# Shaping a nanobody against a Microbacterium antitoxin-like protein

The surface this nanobody covers combines a loop near the target's N terminus, the long helix that follows it, and a shorter helix further along the chain. The target is an antitoxin Xre/MbcA/ParS-like toxin-binding domain-containing protein from Microbacterium, and the sequence may represent one domain of it.

Target sequence: MTGENTTTGESPLFGDDAARLGRDIVEQSIAHDIAAVRARLRELWTDPAIDVWLTSPNSHLDGARPIDVLALTGVETVMEAIDVEIAGGSR

Starting nanobody: QVQLVESGGGVVQPGRSLRLSCAASGFTFSRALSGWYRQAPGKQRELVARIEGASGTTNYADSVKGRFTISRDNSKNTMYLQMNSLKPEDTAVYYCAAEVRFFGGEPYDYWGQGTQVTVSS

This is the structural model for those sequences.
Amino acid sequence: MTGENTTTGESPLFGDDAARLGRDIVEQSIAHDIAAVRARLRELWTDPAIDVWLTSPNSHLDGARPIDVLALTGVETVMEAIDVEIAGGSR
Amino acid sequence: QVQLVESGGGVVQPGRSLRLSCAASGFTFSRALSGWYRQAPGKQRELVARIEGASGTTNYADSVKGRFTISRDNSKNTMYLQMNSLKPEDTAVYYCAAEVRFFGGEPYDYWGQGTQVTVSS
Repeated sequence: MTGENTTTGESPLFGDDAARLGRDIVEQSIAHDIAAVRARLRELWTDPAIDVWLTSPNSHLDGARPIDVLALTGVETVMEAIDVEIAGGSR
Repeated sequence: QVQLVESGGGVVQPGRSLRLSCAASGFTFSRALSGWYRQAPGKQRELVARIEGASGTTNYADSVKGRFTISRDNSKNTMYLQMNSLKPEDTAVYYCAAEVRFFGGEPYDYWGQGTQVTVSS
């Protein structure tokens, strides 16, 4: 299986057109999960505050940034941290 | 930490079947591109089969089409390779591998330690 030379296959394992489509689908899933988390947190915070939370180390995630956990494992793995923020926020 | 652990290799007679397993931690297979590679002695490592994250789309090397099936069980975060109708030329160390991407970063390739499959009469 060969991709076009203009394909930006950064991994030698998965550098063809099928792998590029798979990466696009994964990226769309990540964007969808970020949007879902933002929608949930807007009841508590402004968009800039949500951005700070997403990019800051979080103790409920063993010091990982929520945005990285979302990218690697999905929204379910950050649900505990989100639930703590929502339950503790009382707004 | 990302980790991949293979199991299920062994010695079997031609025509028999084996199922390999790859358990993942630190990422979920639905968020990655992953697959199985093999390397026979004195040969270069080659792709056997892969499965794309969210889509579940599979791809196979010509030499294994119709005999091998890649799959995964997201509830166990485990990827499988069902190997039917095994031939002596399938003898190799089998590795599971995944391309994992952190947000905003370059993708990284992760490899398991490998499991030996030997097909001999």

The structures and binding effects described here are computed, and however reasonable they look, none has been measured. Numbering runs sequentially along each chain, without an antibody scheme. Each candidate makes one or more changes to the baseline, the best binder so far.

## The binder's CDR1 and CDR3 loops

Q: The starting binder has no reliable placement on the target, so its contacts are unknown. What does Arg101Val do in CDR3?

A: Predicted binding stays about the same, and the baseline stands. The placement remains uncertain, leaving no contacts to interpret.

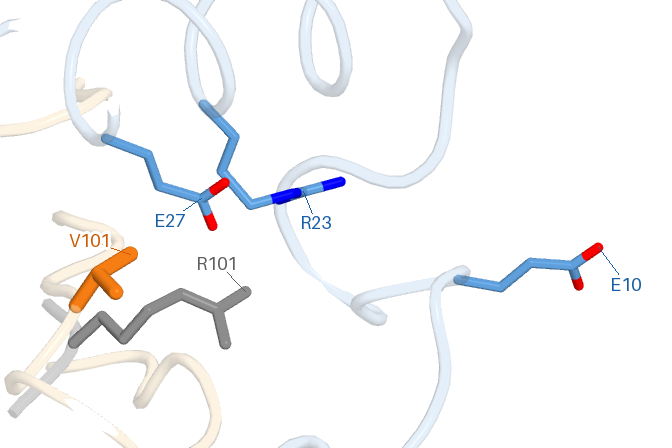
Arg101Val with target Glu10, Arg23 and Glu27; close-ups show the old side chain in gray, the new in orange and target residues in blue. Throughout, dashed lines are the polar contacts of just the one model drawn; only those that persist from model to model count as bonds in the text.

Q: What about Arg31Asn and Ser34Tyr, at two CDR1 positions whose partners are likewise unknown?

A: The pair is predicted to weaken binding and is dropped. Without a dependable complex, the cause is unclear.

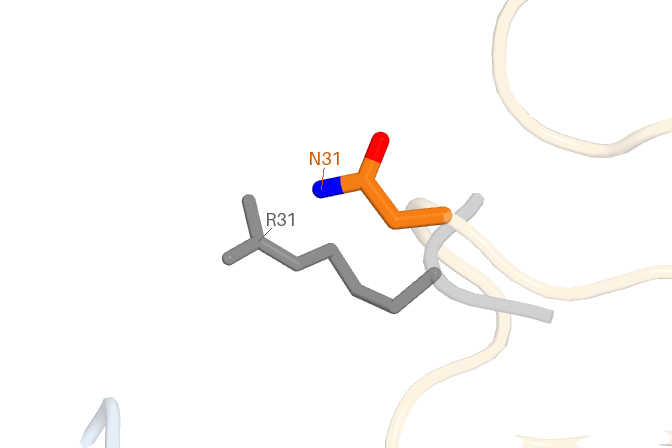
Arg31Asn, with the old binder overlaid on the new pose and no target residue near enough to draw.

## CDR2 and the long helix

Q: Binder Glu52 has no established partner either. What follows from Glu52Leu?

A: This change is predicted to strengthen binding and becomes the baseline. The binder now has a credible placement, with its Leu52 against target Ala18. A nonpolar side chain probably suits this part of the helix better than a charge.

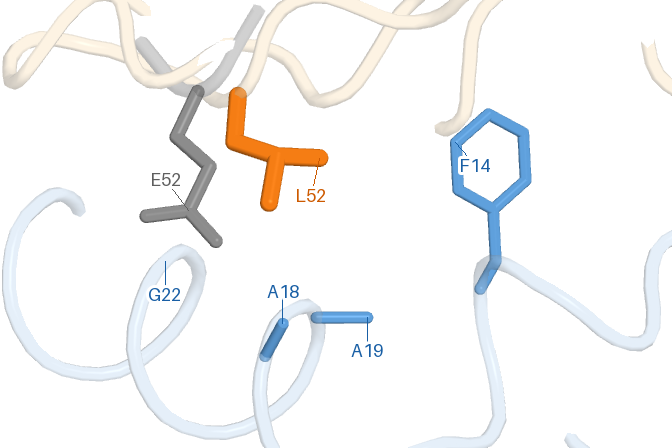
Glu52Leu with target Phe14, Ala18, Ala19 and Gly22.

Q: Binder Leu52 rests on target Ala18. How does Leu52Lys fare?

A: Binding is predicted to weaken, so leucine stays. The placement becomes uncertain again. Both charges do worse than leucine, which suggests a cost for removing water from a charged group here.

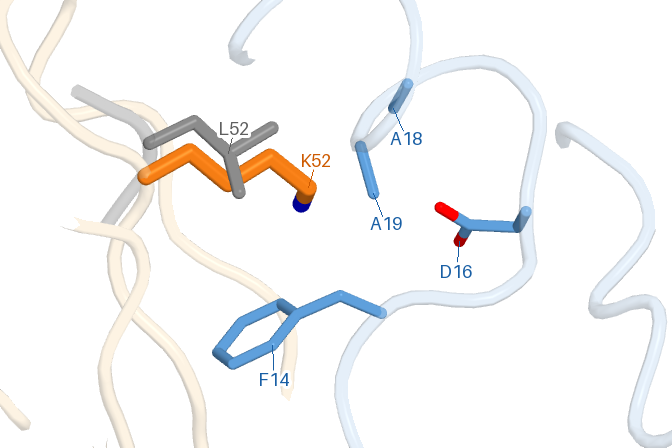
Leu52Lys with target Phe14, Asp16, Ala18 and Ala19.

## CDR3 and its neighbours across the helices

Q: Binder Leu33 lies against target Phe14, Ala19, Gly22 and Arg23. Binder Phe103 meets target Ile34 and Ile67, and the backbones of binder Phe103 and Pro107 hydrogen-bond to target Asp68 and Thr6, respectively. What do Leu33Gly, Phe103Leu and Pro107Leu do?

A: Together they are predicted to weaken binding and are discarded. No reliable complex emerges. Removing the leucine side chain may leave a cavity, but the three effects cannot be separated.

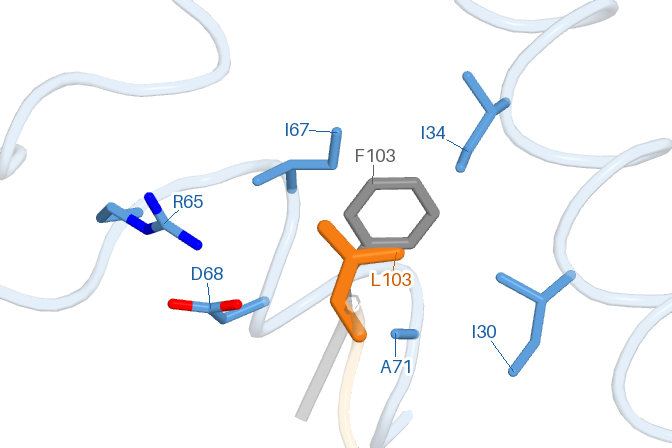
Phe103Leu with target Ile30, Ile34, Arg65, Ile67, Asp68 and Ala71.

Q: Binder Val100 grazes target Leu72, and binder Tyr108 grazes target Thr6. Binder Arg101 forms a salt bridge with target Glu27 but lies against the positive target Arg23. What comes of Val100Leu, Arg101Tyr and Tyr108Lys?

A: The set is predicted to strengthen binding and is carried forward. Leu100 packs against target Leu72, Tyr101 covers target Arg23 and Val26, and Lys108 pairs with target Glu4. Binder Arg31 gains a hydrogen bond to the backbone of target Ala71, while binder Glu99 and Phe103 lose polar links. Fuller packing and less repulsion may both contribute.

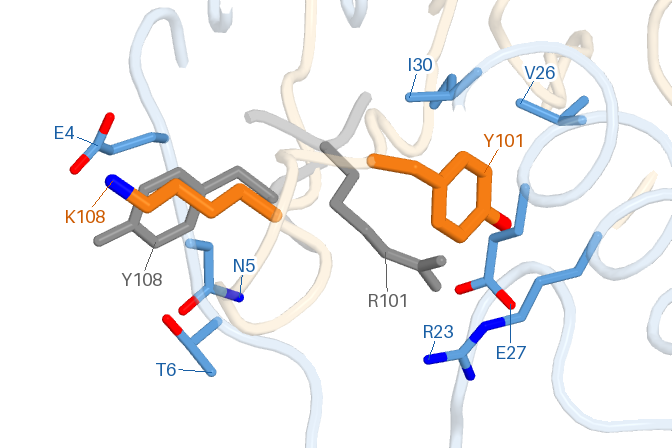
Arg101Tyr and Tyr108Lys with target Glu4, Thr6, Arg23, Val26 and Glu27.

Q: Neither binder Thr57 nor Gly104 touches the target consistently. What is the effect of Thr57Ile with Gly104Asp?

A: Predicted binding strengthens, and both join the baseline. Ile57 reaches target Leu21, and Asp104 forms a salt bridge with target Arg65, though near the negative target Asp68. Either new contact might outweigh the losses elsewhere, including binder Arg50's hydrogen bond to target Leu13.

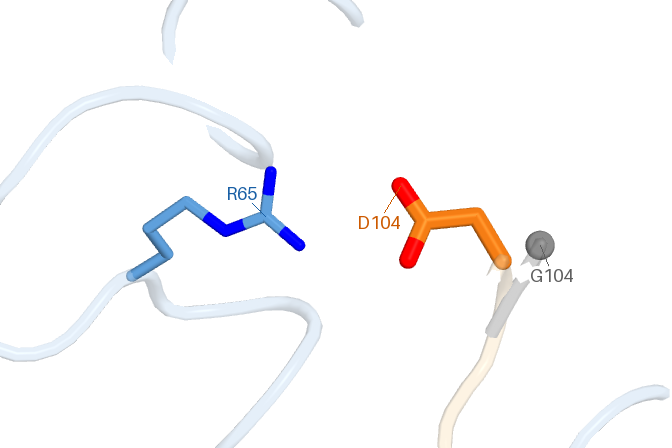
Gly104Asp with target Arg65.

Q: Binder Leu52 now sits on target Phe14 and Ala19, and binder Leu100 on target Leu72. What happens with the reversions Leu52Glu and Leu100Val?

A: They are predicted to weaken binding, and both leucines remain. Glu52 only skims target Ala18, Leu21 and Ile25, while Val100 hardly reaches target Leu72. Poorer nonpolar packing at one or both sites is the likely cause.

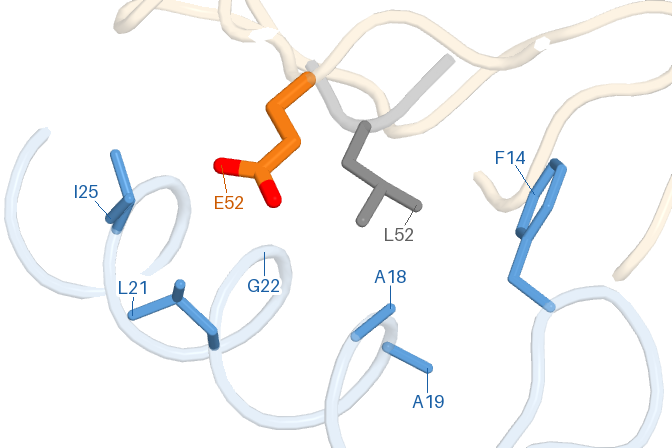
Leu52Glu with target Phe14, Ala18, Ala19, Leu21, Gly22 and Ile25.

Q: Binder Glu99 contacts target Phe14, and binder Asp104 pairs with target Arg65 near target Asp68. How do Glu99Asp and Asp104Ile compare?

A: This candidate is predicted to weaken binding greatly and is set aside. Its placement is unreliable, so blaming either the shorter acid or the removed charge would be speculation.

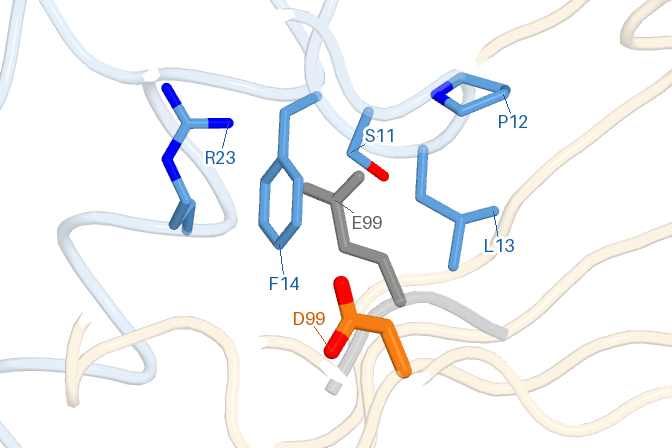
Glu99Asp with target Ser11, Pro12, Leu13, Phe14 and Arg23.

## The interface rim and the base of CDR3

Q: Binder Thr28 shares a backbone-to-backbone hydrogen bond with target Leu72 and leans on target Thr73. What does Thr28Ser do?

A: It leaves predicted binding essentially level and is not adopted. Serine keeps the hydrogen bond but loses the packing, suggesting that threonine's methyl group matters little. Binder Ile57 and Asp104 also lose their contacts without evident cost.

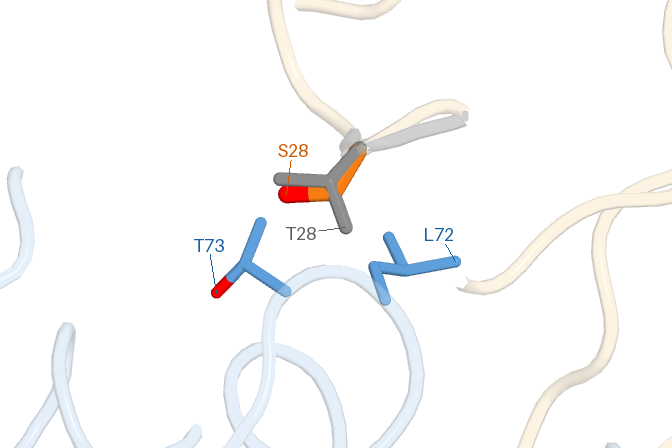
Thr28Ser with target Leu72 and Thr73.

Q: Binder Gly53 has no regular partner, and binder Ala98 just brushes target Phe14. What results from Gly53Phe and Ala98Gln?

A: Binding is predicted to weaken sharply, and neither is kept. The larger side chains gain no contacts, while binder Leu33 shifts from target Arg23 toward Ala19 and binder Leu52 leaves target Phe14. The added bulk may disturb the loops.

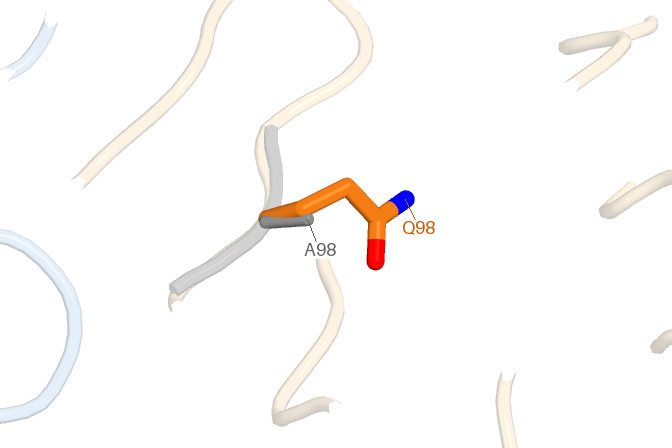
Ala98Gln, with no target residue close enough to show.

Q: Binder Thr28 still meets target Leu72 and Thr73, while binder Gly105 and Glu106 lack lasting contacts. What about Thr28Ser, Gly105Arg and Glu106Pro together?

A: The combination is predicted to strengthen binding and becomes the baseline. Ser28 keeps the backbone bond, Arg105 pairs with target Asp68 despite nearby target Arg65, and Pro106 has no steady partner. Binder Tyr101 and Phe103 gain packing on target Glu27 and Ile30, respectively. Since Thr28Ser alone is neutral, the CDR3 pair probably supplies the gain, perhaps by reshaping the loop.

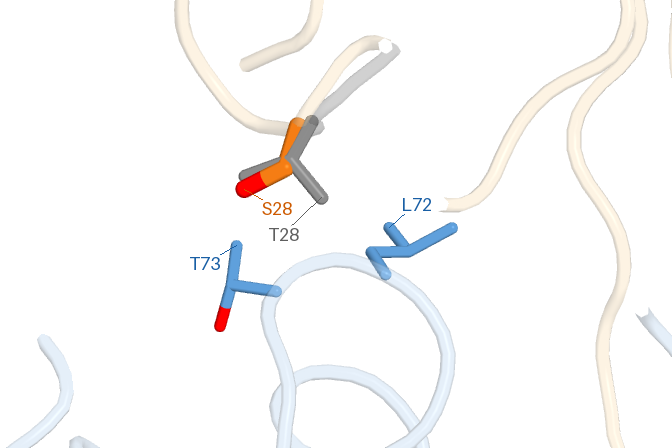
Thr28Ser beside target Leu72 and Thr73.

## The target's Phe14 loop and the adjoining helices

Q: Binder Arg50 hydrogen-bonds to the backbone of target Leu13, lies on target Phe14 and forms a salt bridge with target Asp16. Binder Ser55 grazes target Ile25. What do Arg50Phe and Ser55Asp bring?

A: They are predicted to weaken binding substantially, so the baseline holds. Phe50 packs against target Phe14 and Ala18, Asp55 stays marginal, and binder Leu52 loses its packing. The aromatic ring seems unable to replace arginine's polar bonds, though Asp55 may share the blame.

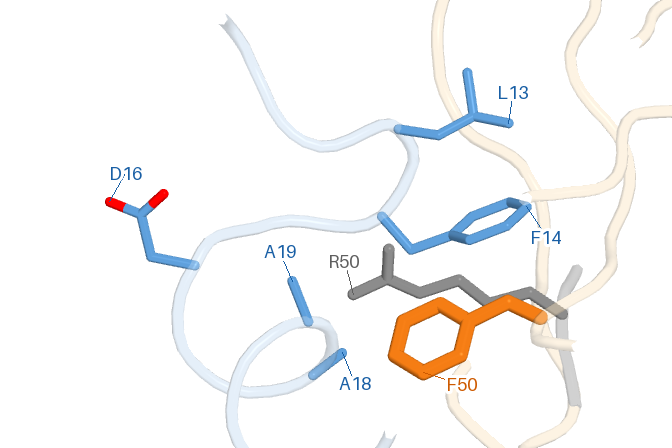
Arg50Phe with target Leu13, Phe14, Asp16, Ala18 and Ala19.

Q: Binder Ser34 lightly touches target Phe14, and binder Tyr101 spans target Arg23, Val26 and Glu27. How do Ser34Asn and Tyr101Arg fare?

A: Much weaker binding is predicted, and both are dropped. Asn34 remains peripheral. Arg101 keeps the packing and adds a salt bridge to target Glu27, but puts a positive charge beside target Arg23. Repulsion may outweigh that bridge, although the two changes are not isolated.

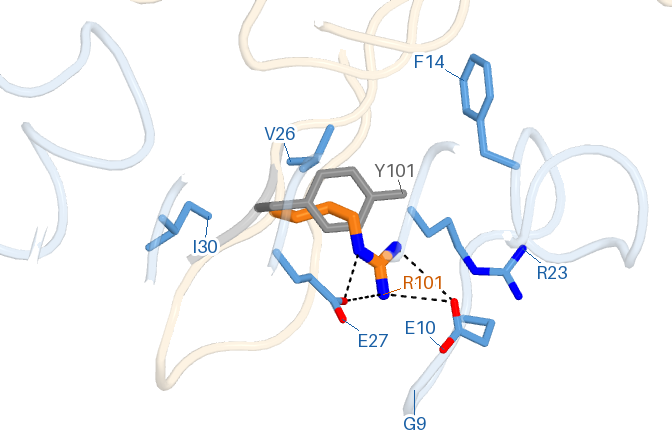
Tyr101Arg with target Phe14, Arg23, Val26, Glu27 and Ile30.

Q: Binder Ser28 bonds to the backbone of target Leu72, and binder Arg50 engages target Leu13, Phe14 and Asp16. What follows from Ser28Thr and Arg50Ile?

A: The pair is predicted to weaken binding greatly and is rejected. Thr28 regains target Thr73, but Ile50 keeps only target Phe14, and binder Leu52 loses its packing. Because serine and threonine performed alike earlier, losing arginine is the probable cause.

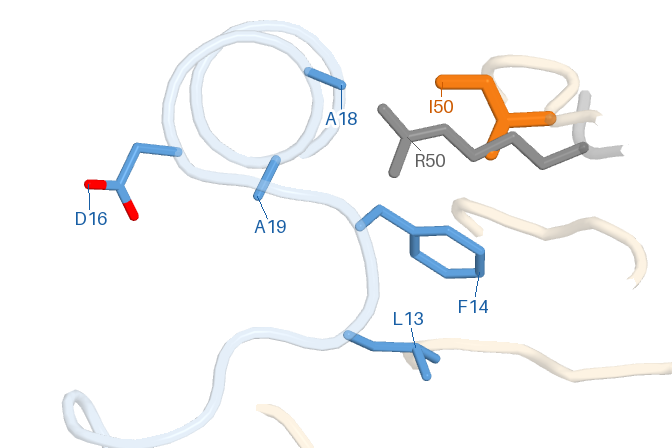
Arg50Ile with target Leu13, Phe14, Asp16, Ala18 and Ala19.

Q: Binder Gly35 and Ser55 skim target Phe14 and Ile25, respectively, and binder Leu100 rests on target Leu72. What happens with Gly35Tyr, Ser55Met and Leu100Trp?

A: Predicted binding weakens severely, and the baseline is unchanged. The binder can no longer be placed reliably. All three side chains grow, so crowding is plausible, but no contacts show where.

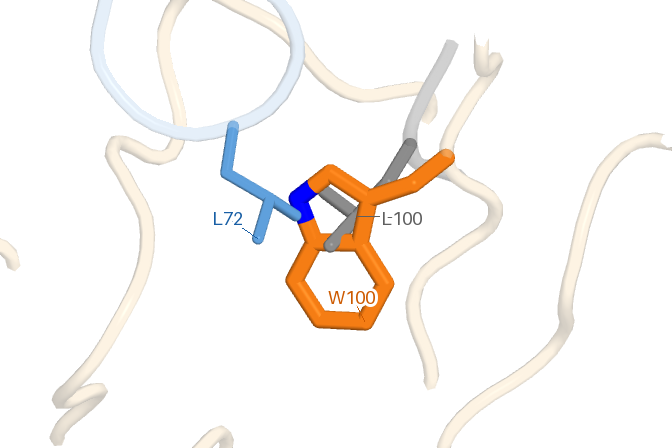
Leu100Trp with target Leu72.

Q: Binder Leu33 covers target Phe14, Gly22 and Arg23, binder Arg50 holds target Leu13, Phe14 and Asp16, and binder Pro107 now lacks a stable contact. What do Leu33Met, Arg50Ala and Pro107Leu do?

A: They are predicted to weaken binding by a wide margin and are not retained. Met33 touches target Phe14 and Ala19, Ala50 keeps only target Phe14, and Leu107 finds no partner. As with the other replacements for Arg50, the missing polar bonds probably contribute.

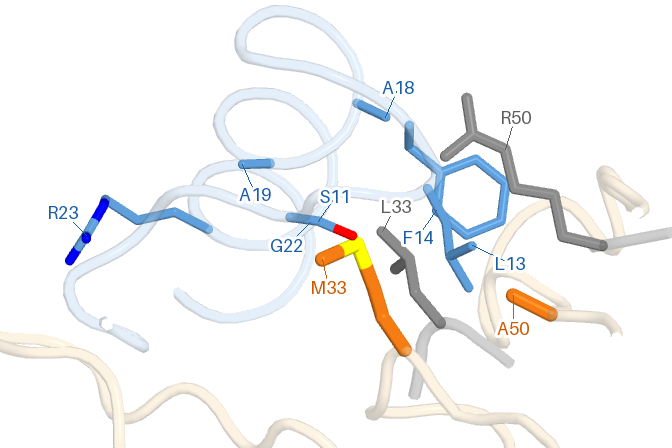
Leu33Met and Arg50Ala with target Leu13, Phe14, Ala19, Gly22 and Arg23.

## The patch around target Ile34 and Ile67

Q: Binder Gly26 brushes target Leu72 and Thr73, binder Phe103 covers target Ile30, Ile34 and Ile67, and binder Arg105 pairs with target Asp68 near target Arg65. What comes of Gly26Thr, Phe103Val and Arg105Asp?

A: Little difference in binding is predicted, and the baseline stays. Thr26 remains marginal, Val103 keeps target Ile34 and Ile67, and Asp105 has no steady contact. Both the ring and this salt bridge appear dispensable, unless opposing effects cancel.

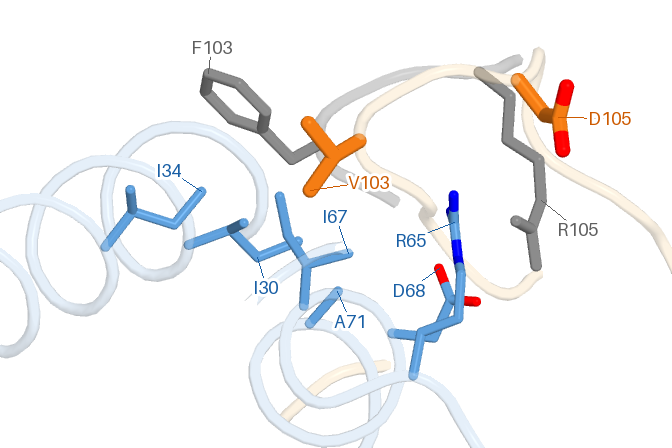
Phe103Val and Arg105Asp with target Ile30, Ile34, Arg65, Ile67 and Asp68.

Q: Binder Ser34 grazes target Phe14, binder Leu52 sits on target Phe14 and Ala19, and binder Phe103 covers the same isoleucine patch. How do Ser34Asn, Leu52Glu and Phe103Val compare?

A: This candidate is predicted to weaken binding and is set aside. Asn34 adds nothing, Val103 loses target Ile30, and Glu52 scarcely reaches target Ala18 and Gly22. The charge at binder position 52 is the likeliest cause, given the earlier results there.

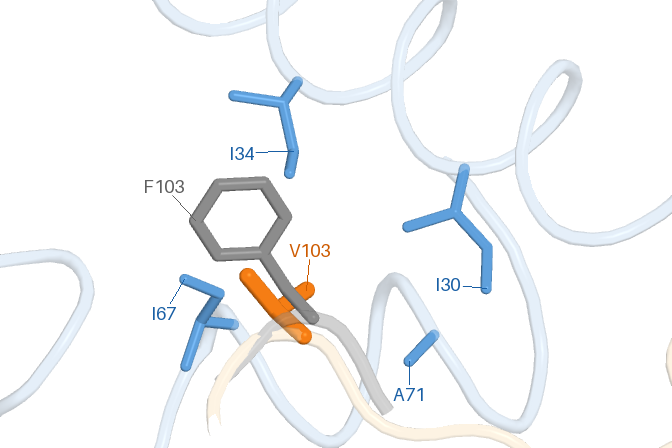
Phe103Val with target Ile30, Ile34, Ile67 and Ala71.

## The whole interface

The best design carries Thr28Ser, Glu52Leu, Thr57Ile, Val100Leu, Arg101Tyr, Gly104Asp, Gly105Arg, Glu106Pro and Tyr108Lys. It is predicted to bind far more strongly than the start, and its interface is modelled with confidence.

Final nanobody: QVQLVESGGGVVQPGRSLRLSCAASGFSFSRALSGWYRQAPGKQRELVARILGASGITNYADSVKGRFTISRDNSKNTMYLQMNSLKPEDTAVYYCAAELYFFDRPPKDYWGQGTQVTVSS

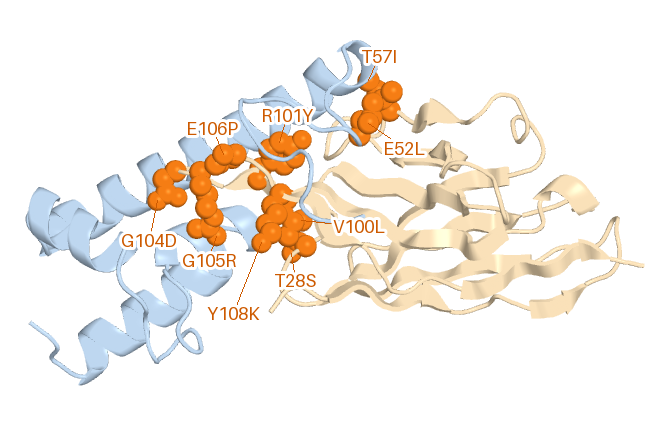
The final complex, with the target in pale blue, the binder in pale orange and side chains that differ from the start as orange spheres.

Around target Phe14, the predictions favor arginine at binder position 50, reaching target Asp16 and the backbone of target Leu13, and a nonpolar leucine at binder position 52. These are the best-supported preferences. Binder Leu33 and Glu99 also meet target Phe14, while framework Tyr37 and Trp111 cover target Leu13.

Along the helices, they favor binder Leu100 against target Leu72 and an uncharged Tyr101 beside target Arg23, though this evidence comes from combined changes. Binder Phe27 and Phe102 also pack against target Leu72, and binder Arg31 links target Asp33 with the short helix's backbone. On the target's isoleucine patch, binder position 103 appears to accept phenylalanine or valine. Binder position 28 bonds through its backbone and takes serine or threonine.

The predictions argue against replacing binder Arg50, putting either charge at position 52 and, more tentatively, restoring a positive charge at 101 or adding bulk at positions 35, 53 and 98. They favor snug nonpolar packing around a few well-placed polar bonds, with each salt bridge judged alongside the charges next to it.